# Fitting a nanobody to a helix of SpoVG

A glutamine projecting from a helix of the bacterial putative septation protein SpoVG marked the centre of this site, its amide hydrogen-bonding to the backbone of a nanobody's loops. All structures and binding changes described here were computed, and none was observed experimentally.

Target: MLNITDVRIRKLSPEGKLKAIASVTLSNVFVVHDIKVVEGQKGLFVAMPSRKTSEGHYRDIAHPITSDFRQLISQVVLDAYQQAMVEEQVSA

Starting nanobody: QLQLVESGGGLVQAGGSLRLSCTASGSTGVAGWFRQGPGKEREFVAYIGLYLLRTYYADSVKGRFTISRDNAKNTLYLQMNSLKSEDTAVYYCAAPPSLLSKEFVWGKGTRVTVSS

In silico complex, binder last:
């Protein structure tokens, strides 16, 4: 089964709408970079890595294809983000 | 509205052990323990993440205290070994109600007294 085995916050940017950039490791054999924590109008959400097409649209380079796994990635990344924010507060 | 209830505090001799529990009324995000000693400000003890269960400890407790959680029971634990008189404090659990919350909810605390 595909499991999330590691999550790393690569950049933490408390200012602006882009709050963090993360990497997720799947089953200790595959990593997805450039997963983003973004503050939108309805609160924080997790965006998959994407690139801009020649037509000006954004297309995910990698994404979960099931809603359950998309939710799991989002929750694990948000968990790592919340941990990083707490570490910033307590280690200063 | 999230509620946190600590238990397991008491009187223990130096060098002894004690296990604290914190039962939450619902799911939480990252969760942790803080303490306030006599005449001191509240200080960080440990926290644990929700999914990968990563831990982080204050230097003063590393190697002596172990934080853990059981998400099925909405319960957070603090195993305290090799206790010192400096560990005497009221121990509080704290957690945000979700991974999206910025504000932590706090329990009422459980008192730990370490006698020499």
């Amino acid at each position: 089964m595909l499991n999330i085995t590691d999550v790393r916050i690569r950049k933490l940017s408390p200012e602006g709408k882009l709050k963090a950039i993360a990497s997720v490791t799947l089953s200790n054999v595959f990593v997805v970079h450039d997963i983003k924590v973004v503050e939108g109008q309805k609160g924080l959400f997790v965006a998959m890595p994407s690139r801009k097409t020649s037509e000006g649209h954004y297309r995910d380079i990698a994404h979960p294809i099931t809603s359950d796994f998309r939710q799991l990635i989002s929750q694990v990344v948000l968990d790592a983000y919340q941990q990083a924010m707490v570490e910033e507060q307590v280690s200063a | 509205q999230l509620q946190l209830v600590e238990s397991g505090g008491g009187l223990v001799q130096a060098g002894g052990s004690l296990r604290l529990s914190c039962t939450a009324s619902g799911s939480t995000g990252v969760a942790g323990w803080f303490r306030q000693g006599p005449g001191k400000e509240r200080e960080f003890v440990a926290y644990i993440g929700l999914y990968l269960l990563r831990t982080y400890y204050a230097d003063s407790v590393k190697g002596r205290f172990t934080i853990s959680r059981d998400n099925a029971k909405n319960t957070l634990y603090l195993q305290m070994n090799s206790l010192k008189s400096e560990d005497t404090a009221v121990y509080y659990c704290a957690a945000p109600p979700s991974l999206l919350s910025k504000e932590f909810v706090w329990g009422k605390g459980t008192r730990v007294t370490v006698s020499s």

Numbering runs sequentially along each chain, not by an antibody scheme. The glutamine was target Gln82, approached by the binder's CDR1 and CDR3, while CDR2 lay near target Asp79. Each mutant was made from the current lead, initially this starting design.

## 1. L99G

Binder Leu99, in CDR3, rested against target Gln75, Leu78 and Asp79, its backbone bonded to Gln82. Think of L99G as a large predicted downgrade to binding. The mutant could not be placed reliably, probably because glycine both removed the packing and loosened the loop.

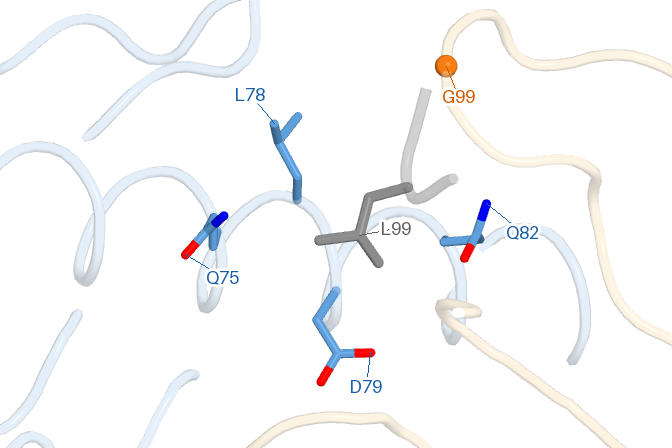
L99G laid onto the earlier pose, with the old side chain gray, the new residue orange and target Gln75, Leu78, Asp79 and Gln82 blue. In every panel, a dashed line is a polar contact in that particular model; the description keeps to bonds found in a majority of the models.

## 2. L50A

Binder Leu50, in CDR2, held target Asp79 through its backbone alone. The predicted outcome of L50A was improved engagement, making this the current lead. Alanine kept that bond, suggesting the larger side chain was dispensable. Elsewhere, binder Lys102 gained a backbone bond to target Gln89, while Leu99 lost several contacts.

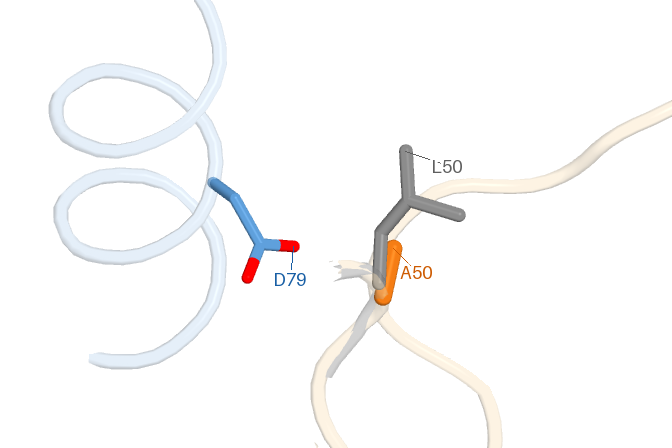
L50A beside target Asp79.

## 3. Y47K

Binder Tyr47, at the edge of CDR2, lay against target Gln83 and hydrogen-bonded to Glu87. Y47K left the current lead much the better predicted binder. No dependable pose emerged. Despite the nearby glutamate, a flexible, charged side chain may have suited this packing position poorly.

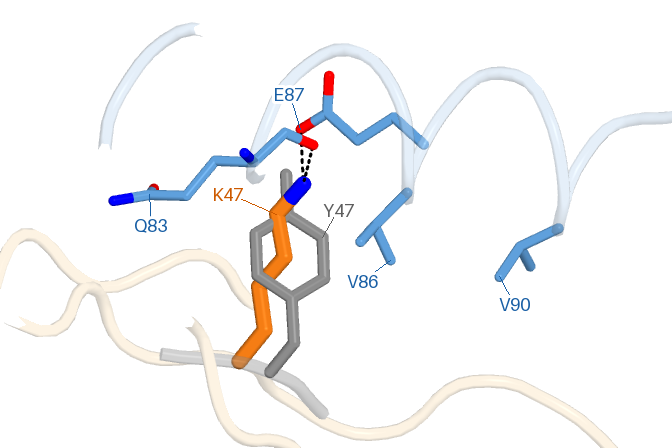
Y47K with target Gln83, Val86, Glu87 and Val90.

## 4. G49E

Binder Gly49, in CDR2, only grazed target Asp79 and Gln83. G49E amounted to a severe downgrade in modelled binding. The complex had no convincing arrangement, perhaps because there was little room for a side chain, let alone an acid beside Asp79.

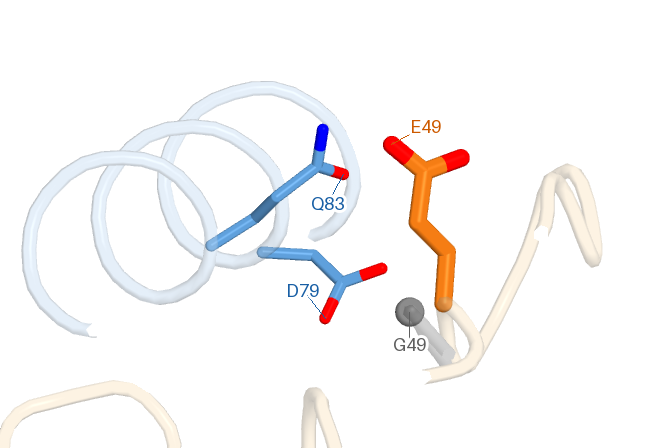
G49E with target Asp79 and Gln83.

## 5. F104L

Binder Phe104, late in CDR3, leaned on target Val86. The computed outcome of F104L was a large loss of engagement. Leucine made no lasting target contact, and binder Tyr51 lost its backbone bond to Asp79. The ring's reach apparently mattered.

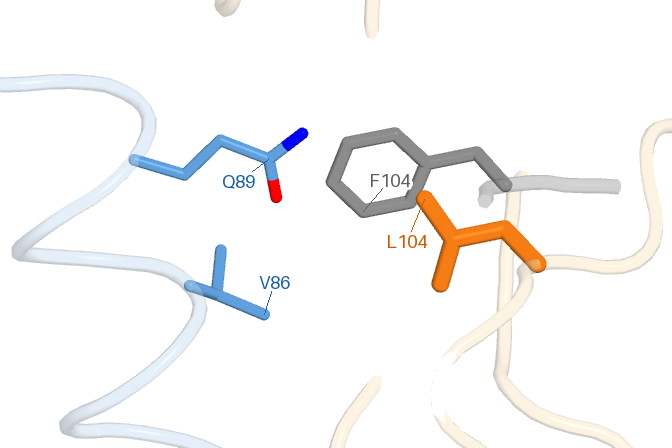
F104L with target Val86 and Gln89.

## 6. F104N

F104N replaced the same ring against target Val86 with a small amide. The current lead was predicted to remain far the better binder. Asparagine found no steady partner, and the Tyr51 backbone bond went again, hinting that the ring helped seat the whole nanobody.

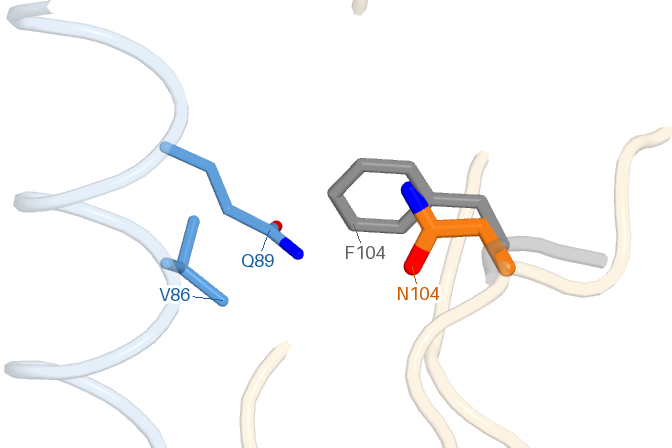
F104N with target Val86 and Gln89.

## 7. S98Y

Binder Ser98, in CDR3, made a backbone hydrogen bond to target Gln82. S98Y was a predicted downgrade to binding. Tyrosine merely brushed Gln82, and binder Val30 and Tyr51 lost their backbone bonds too. Its bulk probably displaced the loops.

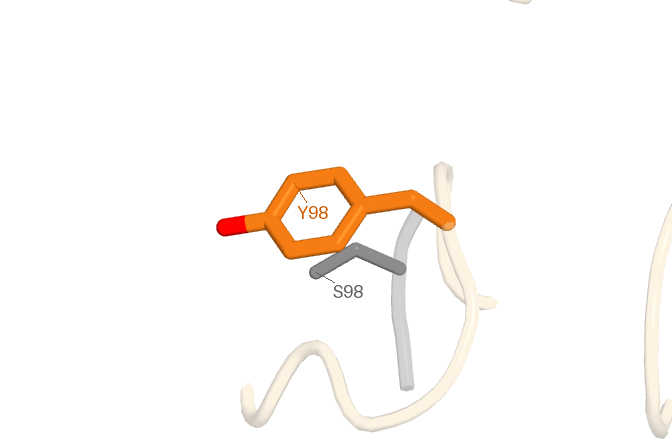
S98Y, with the old binder laid onto the new pose and no target residue close enough to draw.

## 8. F104Q

F104Q put a longer amide where binder Phe104 met target Val86. The modelled outcome was a heavy loss of engagement. Glutamine held no stable contact, and binder Phe34 left target Val90. Length alone seemed unable to replace an aromatic face.

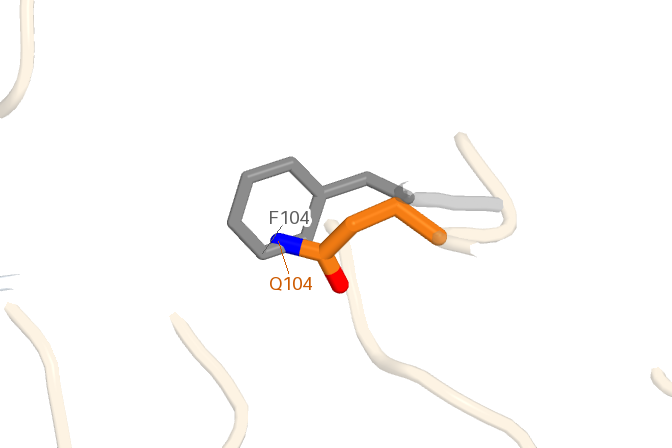
F104Q, with the old binder laid onto the new pose and no target residue near enough to show.

## 9. Y51Q

Binder Tyr51, in CDR2, covered target Gln75, Val76 and Asp79, with a backbone bond to the last. Against Y51Q, the current lead stayed the better predicted binder. Glutamine kept all those contacts, so they did not explain the loss.

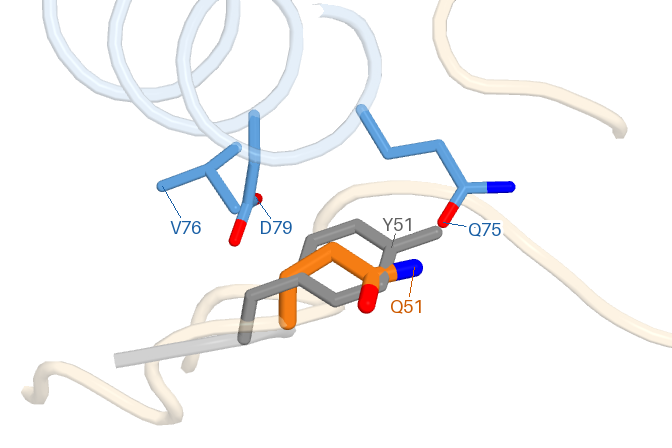
Y51Q with target Gln75, Val76 and Asp79.

## 10. G49H

G49H introduced a ring where binder Gly49 skimmed target Asp79 and Gln83. Think of it as a steep downgrade in expected binding. As with glutamate, no trustworthy pose appeared, pointing to crowding or a need for glycine's backbone freedom more than to charge.

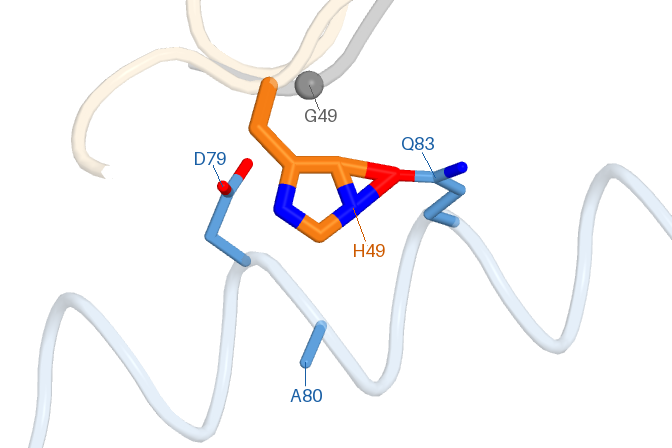
G49H with target Asp79, Ala80 and Gln83.

## 11. L100F

Binder Leu100, in CDR3, touched target Leu44 on a strand. The predicted outcome of L100F was a loss of engagement. Phenylalanine met the helix at Leu78 instead, and binder Lys102 lost its bond to Gln89. The larger group may have shifted the loop.

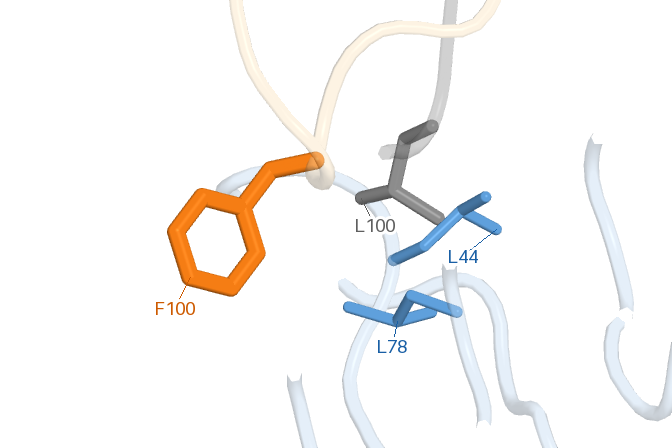
L100F with target Leu44 and Leu78, the old binder laid onto the new pose.

## 12. Y51N

Y51N shortened the binder residue spanning target Gln75, Val76 and Asp79. The current lead remained the better binder in the prediction. Asparagine retained Gln75 and Val76 but lost Asp79 entirely. Both amides had now fallen short, suggesting a preference for the broad ring.

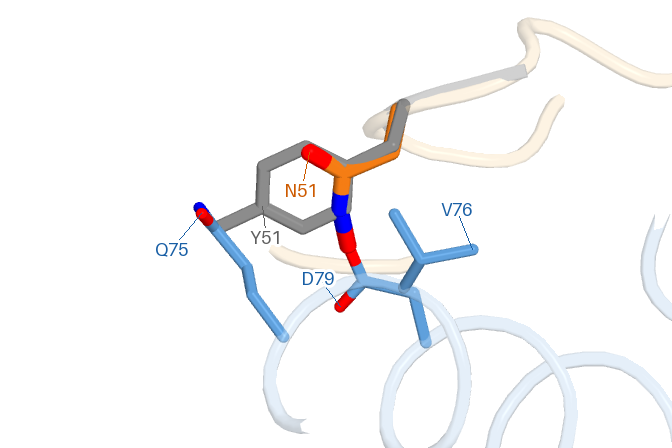
Y51N with target Gln75, Val76 and Asp79.

## 13. L52Y

Binder Leu52, in CDR2, nestled between target Asp6 and Val7 on a strand and Val76 on the helix. L52Y was a major downgrade to computed binding. The pose became uncertain, plausibly because tyrosine was too large for that niche.

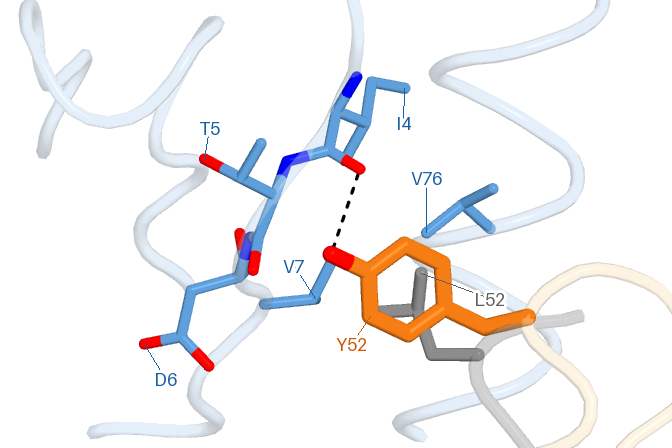
L52Y with target Ile4, Thr5, Asp6, Val7 and Val76.

## 14. P96F

Binder Pro96, early in CDR3, scarcely reached target Gln82 and Val86. The predicted outcome of P96F was an improvement, and it joined L50A in the current lead. Phenylalanine pressed against both residues, probably filling spare space. Binder Leu99 regained Gln75, Asp79 and its backbone bond to Gln82.

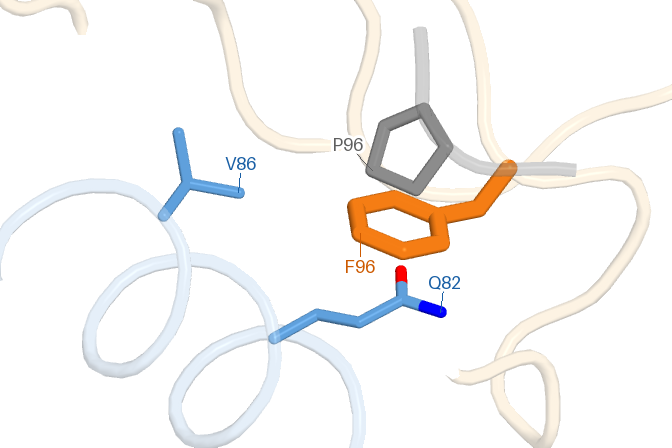
P96F with target Gln82 and Val86.

## 15. V30G

Binder Val30, in CDR1, contacted target Gln82 and Gln83, its backbone bonded to Gln82. V30G was predicted to outperform the current lead and was carried forward. Glycine kept the bond, while binder Leu52 and Arg54 gained backbone bonds to Asp79 and Gln83 respectively, although Tyr47 lost Glu87. Removing valine may have let CDR2 settle closer.

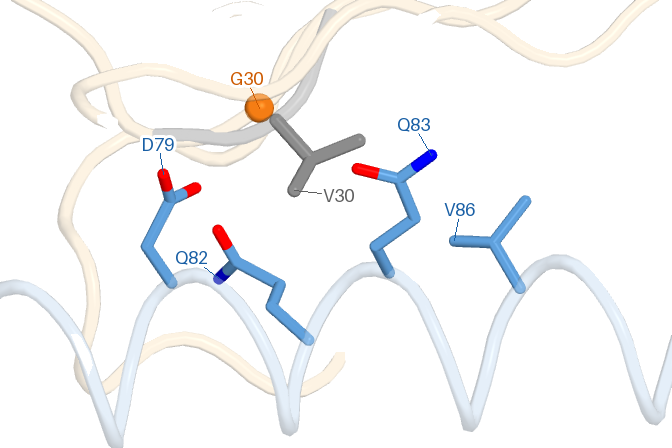
V30G with target Asp79, Gln82, Gln83 and Val86.

## 16. F96L

Binder Phe96 now sat against target Gln82 and Val86. Think of F96L as neutral for predicted binding; the current lead kept phenylalanine. Leucine contacted only Gln82, suggesting that packing there sufficed without an aromatic ring.

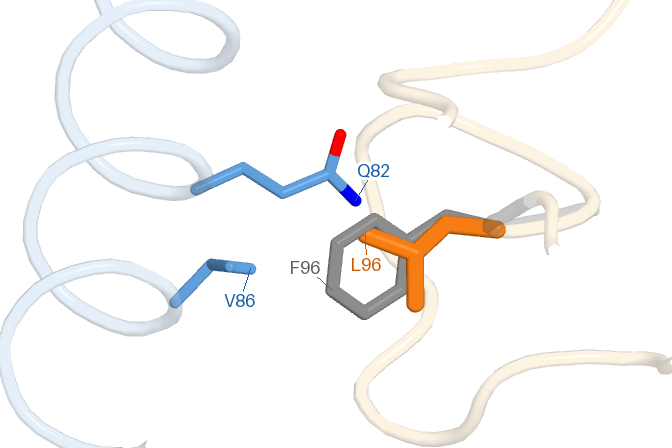
F96L with target Gln82 and Val86.

## 17. Y47V

Binder Tyr47 by now rested on target Gln83 and Val86. The computed outcome of Y47V was essentially no change, and tyrosine stayed. Valine preserved both contacts, so modest nonpolar packing seemed enough in this background.

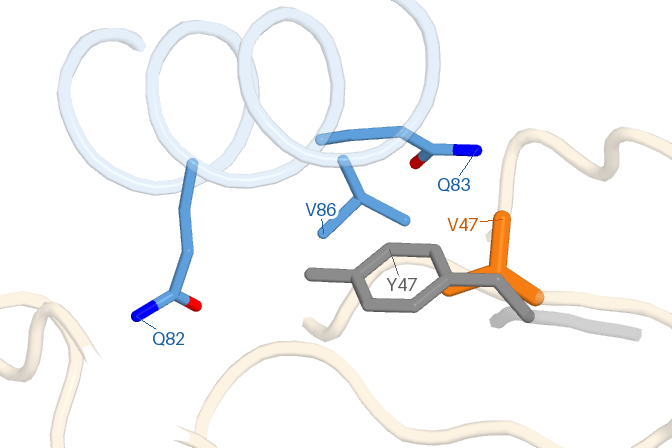
Y47V with target Gln82, Gln83 and Val86.

## 18. K102R

Binder Lys102, in CDR3, formed a salt bridge with target Glu39. K102R roughly matched the current lead in predicted binding and was not adopted. Arginine kept the bridge and added packing against target Leu44 and Met85, perhaps offset by repulsion from target Lys19.

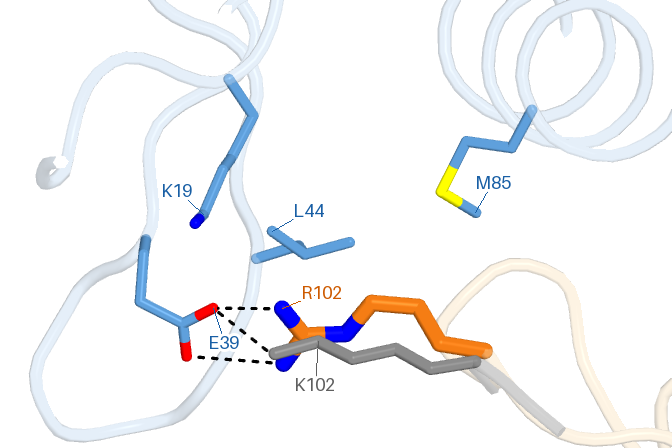
K102R with target Lys19, Glu39, Leu44 and Met85.

## What SpoVG wants from a binder

The best design combined V30G, L50A and P96F. It had a confidently modelled interface and was predicted to bind far better than the start.

Final nanobody: QLQLVESGGGLVQAGGSLRLSCTASGSTGGAGWFRQGPGKEREFVAYIGAYLLRTYYADSVKGRFTISRDNAKNTLYLQMNSLKSEDTAVYYCAAFPSLLSKEFVWGKGTRVTVSS

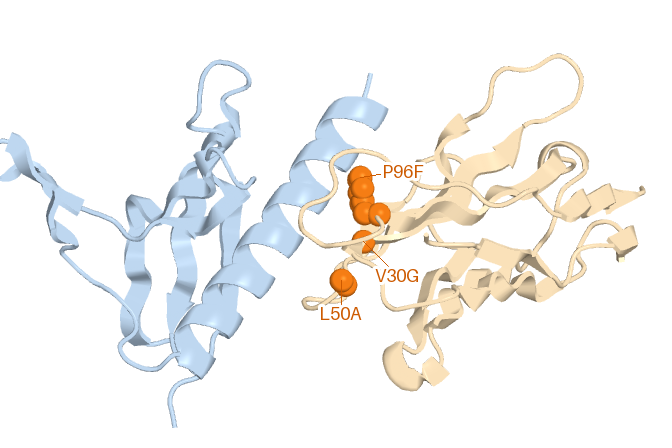
The final complex, with the target pale blue, the binder pale orange and side chains that differ from the start as orange spheres.

The predictions favored a binder backbone close to the helix, with positions 30, 98 and 101 hydrogen-bonding to target Gln82 and positions 50 to 52 to Asp79. Small residues suited binder positions 30, 49, 50 and 98.

Around those bonds, they favored packing from binder Tyr51, leucines at 52, 99 and 100, phenylalanine or leucine at 96, and tyrosine or valine at 47. At the margins, binder Arg54 paired with target Asp6, and either lysine or arginine at 102 paired with Glu39. Binder Phe104 outdid every replacement tried, though it made no steady target contact in the final complex, so its role may have been partly structural.

The predictions argued against bulk at binder positions 49 and 98, aromatic rings at 52 and 100, lysine at 47, amides at 51, and stripping the side chain from Leu99.